# Nanobody design against an Adlercreutzia response regulator

The target was a response regulator transcription factor from Adlercreutzia, possibly a single domain of it.

Target sequence: MKREAERLQLAKSGYADSQLADPEVPQEPDIEALCAKAARTYDLTRREEDVLRLLVEGRTAPQIAEELVVSLNTVKTHVRNLYRKLGINRRADLACCLGS

Starting nanobody, numbered sequentially along the chain: QVQLQESGGGLVQAGGSLRLSCAVSGISSSRNTMYWYRQAPGKQRELVAIINSYGDTKYADSAKGRFTISRDNTKNTVYLQMDNLKPEDTAVYYCNAKRGLNQYWGQGTQVTVSS

A model of the two together, with the target as the first chain:
């Protein structure tokens, strides 16, 4: 019973729970693998694959610009090209393309 | 599991230099964007430097021209070279990484610059 409360507290903090001492496969989605598969399927560049991953991870365009060390306009261009290759118009449609 | 451990802090006179290290385990420091932050007493934590998986770097205005972020891929270690240190650089310095839906922090290393 105490362990459930501790797991909930750790999940709220946003950090991985390394104290469980459970060697099981992580339960979180394998976003990196899904994005790598999409990159092969839709012929994404490495930059487009990175933008896809960061979008799925919930980053905003300014955060993506910071992380990739590019201008906001460059991020917008990458997003437009990414969406064209995926055949979607909106961020909400990303989940359909990646499945799970 | 992912662990970050900073080292290399200490007491140094103004104008001096220090090199901070961040030992990374559980993730690749070369395949993830790595960050240095700092937090002075009574102030908010602020970004100091970024190095991404392509090797591109970015610095806060207060650090430009004095600080250099780098990494050694064979050691999975990230560095912050700090030159021409000023009393205003006194803070706890933190290494940070993001992967998936998670964010990871080290425990920090204290840097104190005396006049």
């Amino acid at each position: 019973m105490k362990r459930e409360a501790e797991r909930l507290q750790l999940a709220k903090s946003g950090y991985a729970d390394s104290q469980l001492a459970d060697p099981e496969v992580p339960q979180e989605p394998d976003i990196e693998a899904l994005c790598a598969k999409a990159a092969r399927t839709y012929d994404l560049t490495r930059r487009e694959e990175d933008v896809l991953r960061l979008l799925v991870e919930g980053r905003t365009a300014p955060q993506i610009a910071e992380e990739l060390v590019v201008s906001l306009n460059t991020v917008k261009t990458h997003v437009r090209n990414l969406y064209r290759k995926l055949g979607i118009n909106r961020r909400a449609d990303l989940a359909c393309c990646l499945g799970s | 599991q992912v662990q970050l451990q900073e080292s290399g802090g200490g007491l140094v006179q103004a104008g001096g230099s220090l090199r901070l290290s961040c030992a990374v385990s559980g993730i690749s420091s070369s395949r993830n964007t790595m960050y240095w932050y700092r937090q002075a007493p009574g102030k908010q934590r602020e970004l100091v430097a970024i190095i991404n998986s392509y090797g591109d770097t970015k610095y806060a205005d207060s650090a430009k021209g004095r600080f250099t972020i780098s990494r050694d891929n064979t050691k999975n270690t990230v560095y912050l070279q700090m030159d021409n240190l000023k009393p205003e650089d006194t803070a706890v310095y933190y290494c940070n990484a993001k992967r998936g839906l998670n964010q990871y922090w080290g425990q920090g290393t204290q840097v104190t610059v005396s006049s």

All structures and binding outcomes here were predicted by computer, not measured.

## Round 1

The pair p.Asn52Asp + p.Tyr104Asn was predicted to destabilize the complex greatly, so the starting nanobody remained the working design. Asn52 in CDR2 had hydrogen-bonded to the backbone of target Leu68, while Tyr104 in CDR3 had no lasting contact. The variant could not be placed reliably. Aspartate cannot donate a hydrogen bond as asparagine does, which may have mattered.

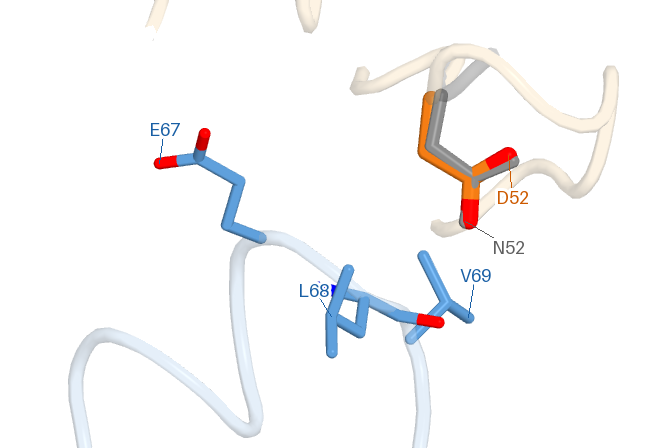
The p.Asn52Asp mutation overlaid on the earlier pose near target Glu67, Leu68 and Val69, with the old side chain gray, the new one orange and target residues blue. In every panel, a dashed line is a polar contact in that particular model; the text goes by what most predictions agree on, which may be fewer bonds.

## Round 2

In CDR2, p.Tyr54Trp + p.Asp56Asn was predicted to stabilize the complex and became the working design. Tyr54 had rested against target Arg46 and Arg47. The larger tryptophan kept its hydrogen bond to target Asp50 and lay against Arg47, Asp50, Val51, Leu68, Val70 and His78, suggesting that it filled a partly hydrophobic pocket. Position 56 traded a salt bridge with target Arg47 for a hydrogen bond to the Leu68 backbone.

The binder also shifted: its Arg31 left target Glu32 for Glu49 and Asp50, and its Thr33 and Tyr35 lost hydrogen bonds to target Glu67.

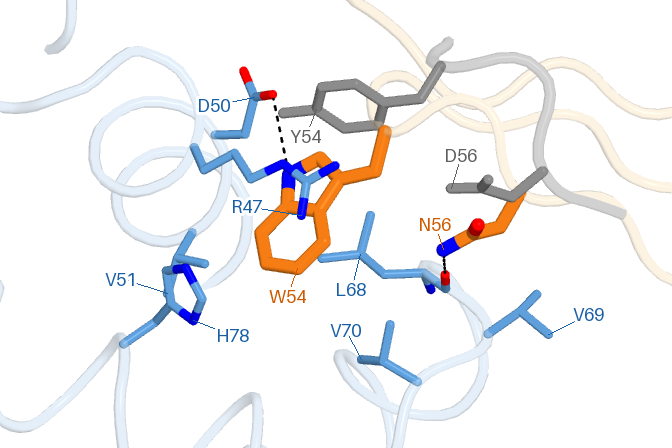
The p.Tyr54Trp + p.Asp56Asn pair with target Arg47, Asp50, Val51, Leu68, Val69, Val70 and His78.

## Round 3

A large predicted destabilization followed p.Ser53Asn + p.Gly100Tyr, and neither mutation was kept. Asn53 in CDR2 preserved the serine's hydrogen bond to target Asp50. In CDR3, Tyr100 leaned on target Glu57, replacing the glycine's backbone hydrogen bond to it. The binder moved, and its Arg31 lost the salt bridge to target Asp50. A bulky side chain at position 100 may have forced that movement.

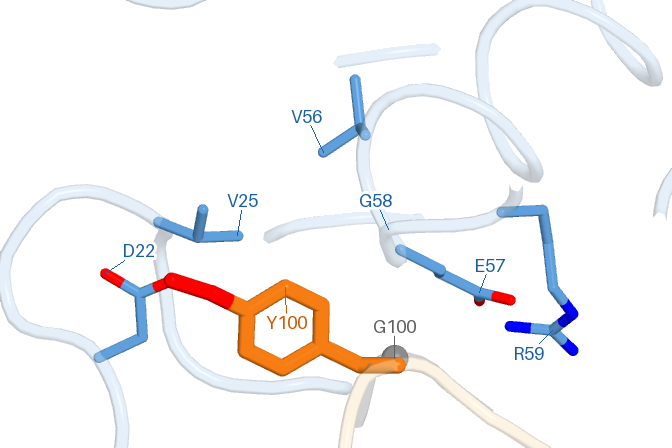
The p.Gly100Tyr mutation near target Val56, Glu57 and Arg59, with the old binder overlaid on the new pose.

## Round 4

The CDR1 mutations p.Arg31Glu + p.Asn32Asp were predicted to destabilize the complex severely and were discarded. Arg31 had formed salt bridges with target Glu49 and Asp50, and Asn32 had hydrogen-bonded to target Glu32. No dependable pose emerged. Two new negative charges facing these acidic residues probably brought repulsion.

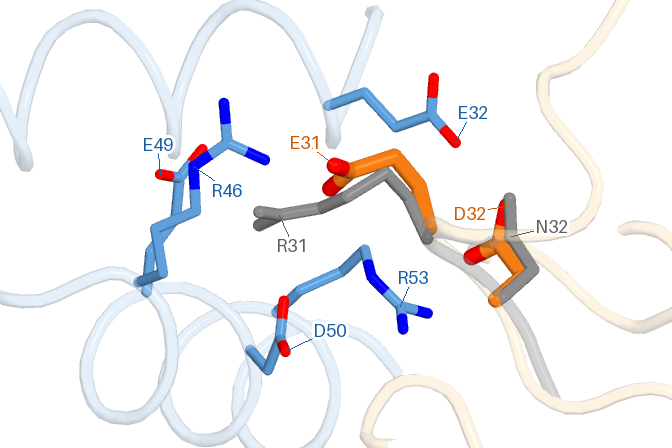
The p.Arg31Glu + p.Asn32Asp pair overlaid on the earlier pose near target Glu32, Glu49 and Asp50.

## Round 5

With p.Asn32Ile + p.Trp54Tyr, predicted stability fell sharply, and the working design stood. Isoleucine could not reproduce the hydrogen bond from Asn32 to target Glu32, and tyrosine offered less surface to the pocket around target Val51 and Leu68. Either loss could have contributed, but the variant's placement was too uncertain to show new contacts.

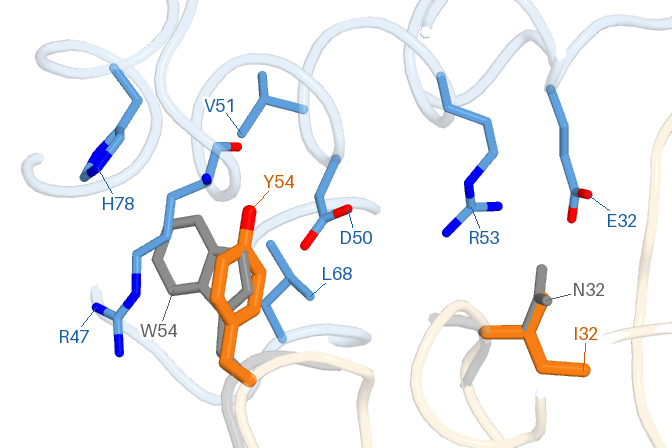
The p.Asn32Ile + p.Trp54Tyr pair overlaid on the earlier pose near target Glu32, Asp50, Val51 and Leu68.

## Round 6

Introducing p.Arg31Trp + p.Asn56Phe was predicted to destabilize the complex heavily, and both were dropped. The aromatic side chains could supply neither the salt bridges of Arg31 to target Glu49 and Asp50 nor the side-chain hydrogen bonding of Asn56 near target Leu68. With no reliable pose, the loss of polar partners was only a plausible explanation.

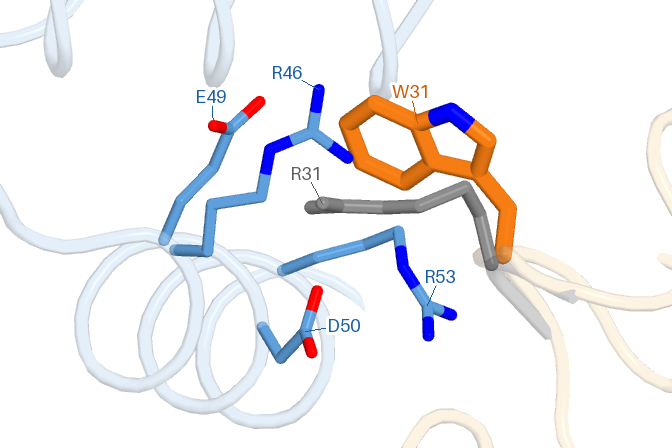
The p.Arg31Trp mutation overlaid on the earlier pose near target Arg46, Glu49, Asp50 and Arg53.

## Round 7

The combination p.Ile50Phe + p.Leu101Phe was predicted to stabilize the complex and was carried forward. Ile50 in CDR2 had only grazed target Glu67, and Leu101 in CDR3 had only grazed target Glu57. Now Phe50 rested on target Val69, and Phe101 on target Ile31 and Glu57. The larger rings apparently reached nonpolar surface that the shorter side chains had missed, though their separate effects were unknown.

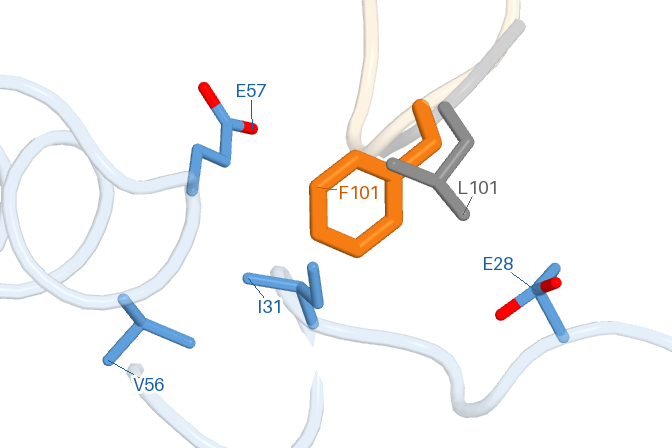
The p.Leu101Phe mutation near target Glu28, Ile31 and Glu57, with the old binder overlaid on the new pose.

## Round 8

Predicted stability was essentially unchanged by p.Ser30Asp + p.Ser53Tyr, so neither was adopted. Position 30 in CDR1 went from brushing target Arg46 to having no persistent contact. Tyr53 gave up the serine's hydrogen bond to target Asp50 and instead lay against Asp50 and Leu68.

Elsewhere, the binder's Asn56 gained a hydrogen bond to the target Val69 backbone, but its Arg31 lost bonds to target Glu49 and Arg53, and its Thr33 lost one to target Glu67. Gains and losses seemed to cancel.

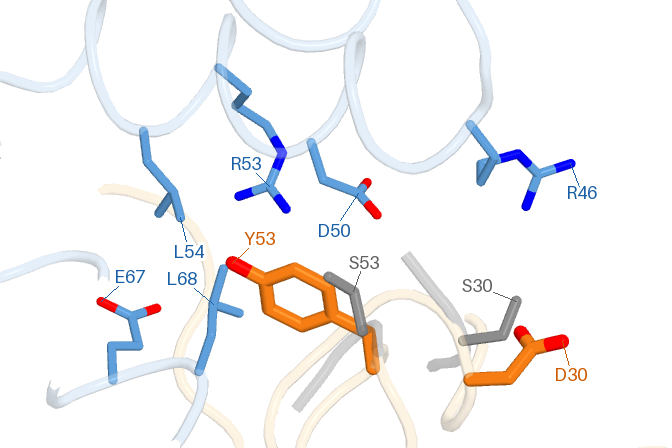
The p.Ser30Asp + p.Ser53Tyr pair with target Arg46, Asp50, Glu67 and Leu68.

## Round 9

The mutations p.Thr33Val + p.Ser53Tyr were predicted to stabilize the complex and entered the working design. In CDR1, Val33 packed against target Glu67, where threonine had made a hydrogen bond. Tyr53 lay against target Asp50, Glu67 and Leu68 and hydrogen-bonded to target Arg53 and Glu67. The pose shifted, returning the binder's Arg31 from target Glu49 and Asp50 to Glu32 and bringing its Arg99 against target Arg53.

The same tyrosine had brought no net gain alongside Asp30. Valine may have freed target Glu67 to bond with it, or Asp30 may have masked a benefit.

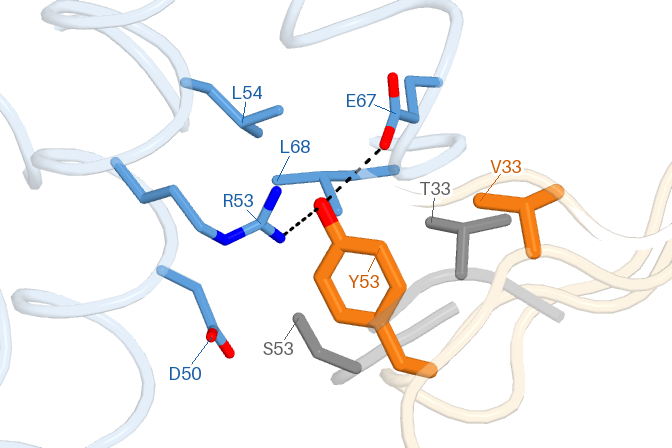
The p.Thr33Val + p.Ser53Tyr pair with target Asp50, Arg53, Glu67 and Leu68.

## Round 10

For p.Asn56Val + p.Gly100His, the prediction was a much less stable complex, and the pair was set aside. Valine lacked the amide with which Asn56 could bond to the target Leu68 backbone. Gly100 had sat just within reach of target Arg53 and Glu57, where histidine, like tyrosine earlier, may have been too bulky. No trustworthy pose was available to test either idea.

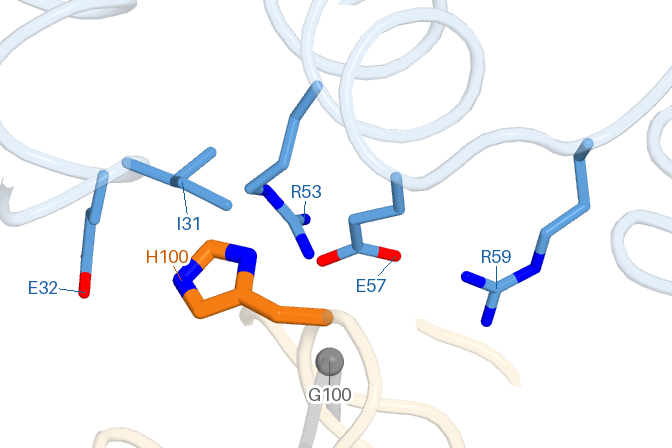
The p.Gly100His mutation near target Arg53, Glu57 and Arg59.

## Round 11

Together, p.Trp54Tyr + p.Phe101Trp were predicted to destabilize the complex markedly and were not retained. Tyr54 still bonded to target Asp50 and touched Arg47 and Leu68, but no longer reached Val51, Val70 or His78. As the binder shifted, its Asn56 lost the bond to target Leu68.

Phe101 had by now been only skimming target Glu28 and Ile31, whereas Trp101 packed against both and Glu57. That extra CDR3 contact apparently could not compensate for the losses in CDR2.

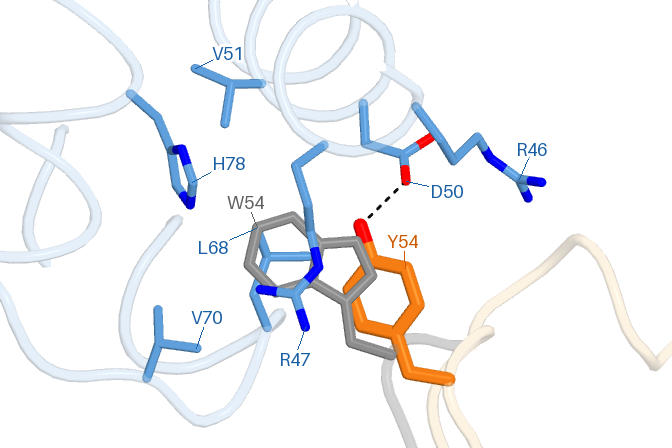
The p.Trp54Tyr mutation with target Arg47, Asp50, Val51, Leu68, Val70 and His78.

## Round 12

Restoring two starting residues through p.Tyr53Ser + p.Trp54Tyr was predicted to destabilize the complex strongly, so the working design held. Ser53 made only glancing contact with target Arg46 and Asp50, losing the tyrosine's bonds to target Arg53 and Glu67. In the shifted pose, Tyr54 gained a hydrogen bond to target Arg47 but again missed Val51, Val70 and His78. Broad aromatic packing appeared to matter more than that added bond.

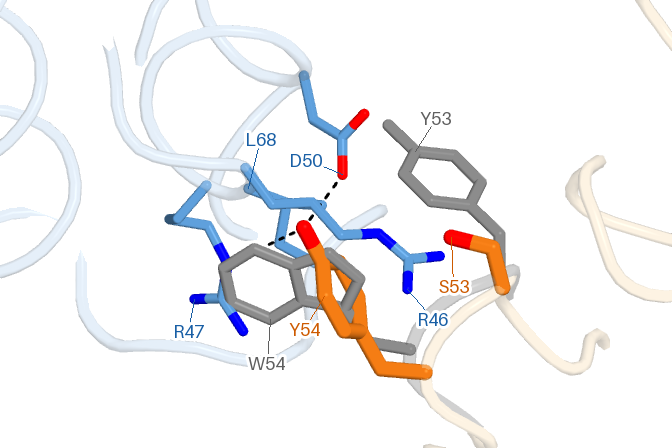
The p.Tyr53Ser + p.Trp54Tyr pair near target Arg46, Arg47, Asp50 and Leu68, with the old binder overlaid on the new pose.

## Round 13

A steep drop in predicted stability came with p.Asn52Thr + p.Tyr53Arg, and both were rejected. Asn52 had hydrogen-bonded to the backbone of target Glu67 and Leu68, which the shorter threonine may not have reached. Arginine at position 53 could in principle pair with nearby acids, but it removed the ring and put a positive charge near target Arg53. The variant's position remained unresolved.

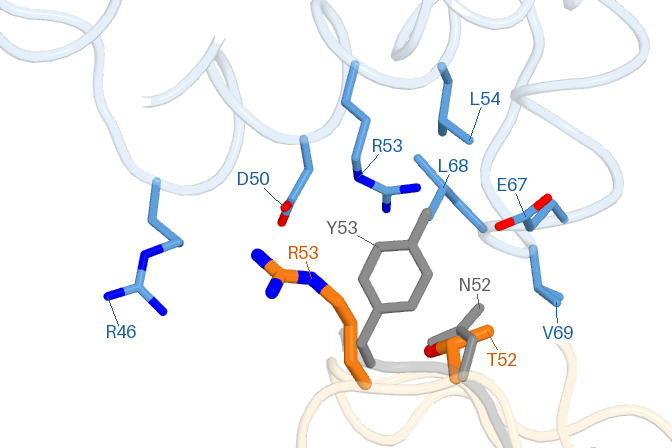
The p.Asn52Thr + p.Tyr53Arg pair overlaid on the earlier pose near target Asp50, Arg53, Glu67 and Leu68.

## Round 14

The pair p.Tyr53Asp + p.Arg99Gly was predicted to destabilize the complex substantially and was left behind. Aspartate replaced a well-packed ring with a negative charge where target Asp50 and Glu67 had been its neighbors. In CDR3, glycine removed the side chain that had formed a salt bridge with target Glu32. Both were plausible costs, although no credible pose was found.

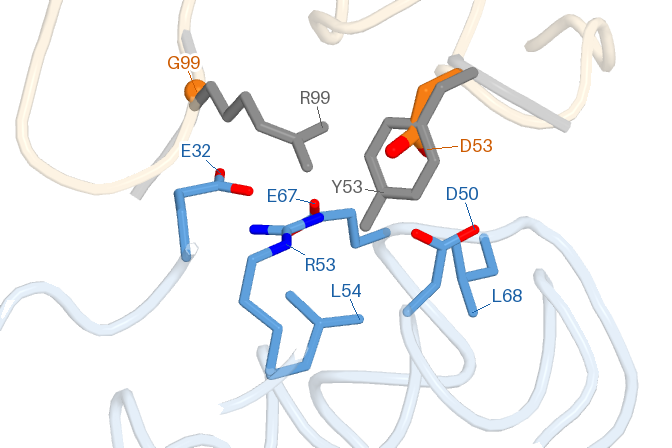
The p.Tyr53Asp + p.Arg99Gly pair overlaid on the earlier pose near target Glu32, Asp50, Arg53 and Glu67.

## Round 15

With p.Tyr53Gly + p.Asn102Leu, the complex was predicted to be far less stable, and the working design was unchanged. The variant could not be positioned with confidence. Asn102 in CDR3 had made no regular contact, so removing the Tyr53 ring from target Asp50, Glu67 and Leu68 was the likelier cause, though leucine might also have disturbed its loop.

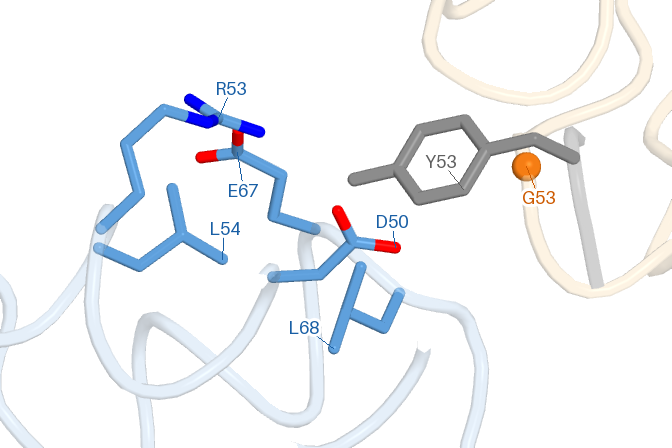
The p.Tyr53Gly mutation near target Asp50, Arg53, Glu67 and Leu68.

## Round 16

The CDR2 pair p.Trp54Phe + p.Asn56Tyr was predicted to destabilize the complex greatly and was not kept. Phenylalanine was smaller than tryptophan and had no side-chain donor for target Asp50. Tyrosine was probably too long to bond to the target Leu68 backbone as Asn56 had. Without a dependable pose, these explanations remained tentative.

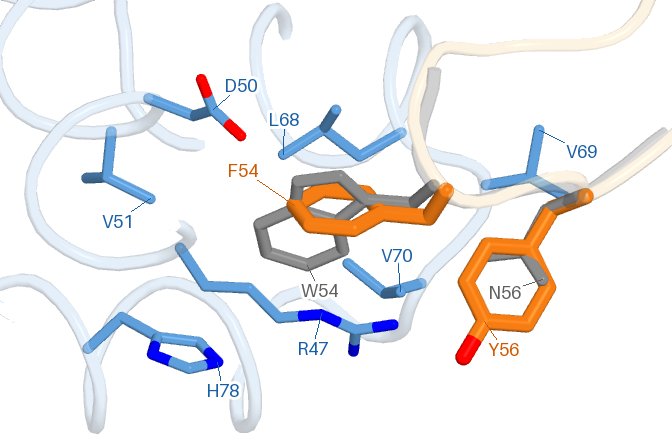
The p.Trp54Phe + p.Asn56Tyr pair overlaid on the earlier pose near target Asp50, Val51, Leu68 and Val69.

## What the predictions favored

The best design came from round 9 and carried p.Thr33Val + p.Ile50Phe + p.Ser53Tyr + p.Tyr54Trp + p.Asp56Asn + p.Leu101Phe. Its complex was predicted to be far more stable than the starting one, with a confidently modelled interface.

Final nanobody: QVQLQESGGGLVQAGGSLRLSCAVSGISSSRNVMYWYRQAPGKQRELVAFINYWGNTKYADSAKGRFTISRDNTKNTVYLQMDNLKPEDTAVYYCNAKRGFNQYWGQGTQVTVSS

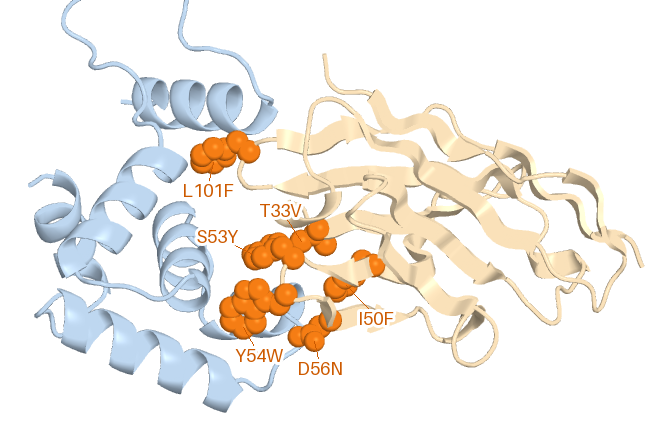
The final complex, with the target pale blue, the binder pale orange and side chains that differ from the start as orange spheres.

Mutations always came in pairs, so preferences at single positions were inferences. CDR2 carried most of the interface. The predictions favored tryptophan at binder position 54, bonding to target Asp50 and reaching Val51, Leu68, Val70 and His78. Beside it, they favored tyrosine at 53, in company with Val33, combining ring packing with hydrogen bonds to target Arg53 and Glu67. Asparagines at binder positions 52 and 56 suited the target backbone around Leu68.

Around this core, the predictions favored binder Phe50 on target Val69, and binder Arg31 and Arg99 paired with target Glu32. The binder's Phe101 arrived with Phe50 but ended with only marginal contact.

The changes to avoid, all found in variants predicted to be much less stable, were smaller rings at binder position 54, loss of the ring at 53, replacement of Asn52, hydrophobic or aromatic residues at 56, bulk at 100, acidic residues at 31 and 32, and loss of either Arg31 or Arg99.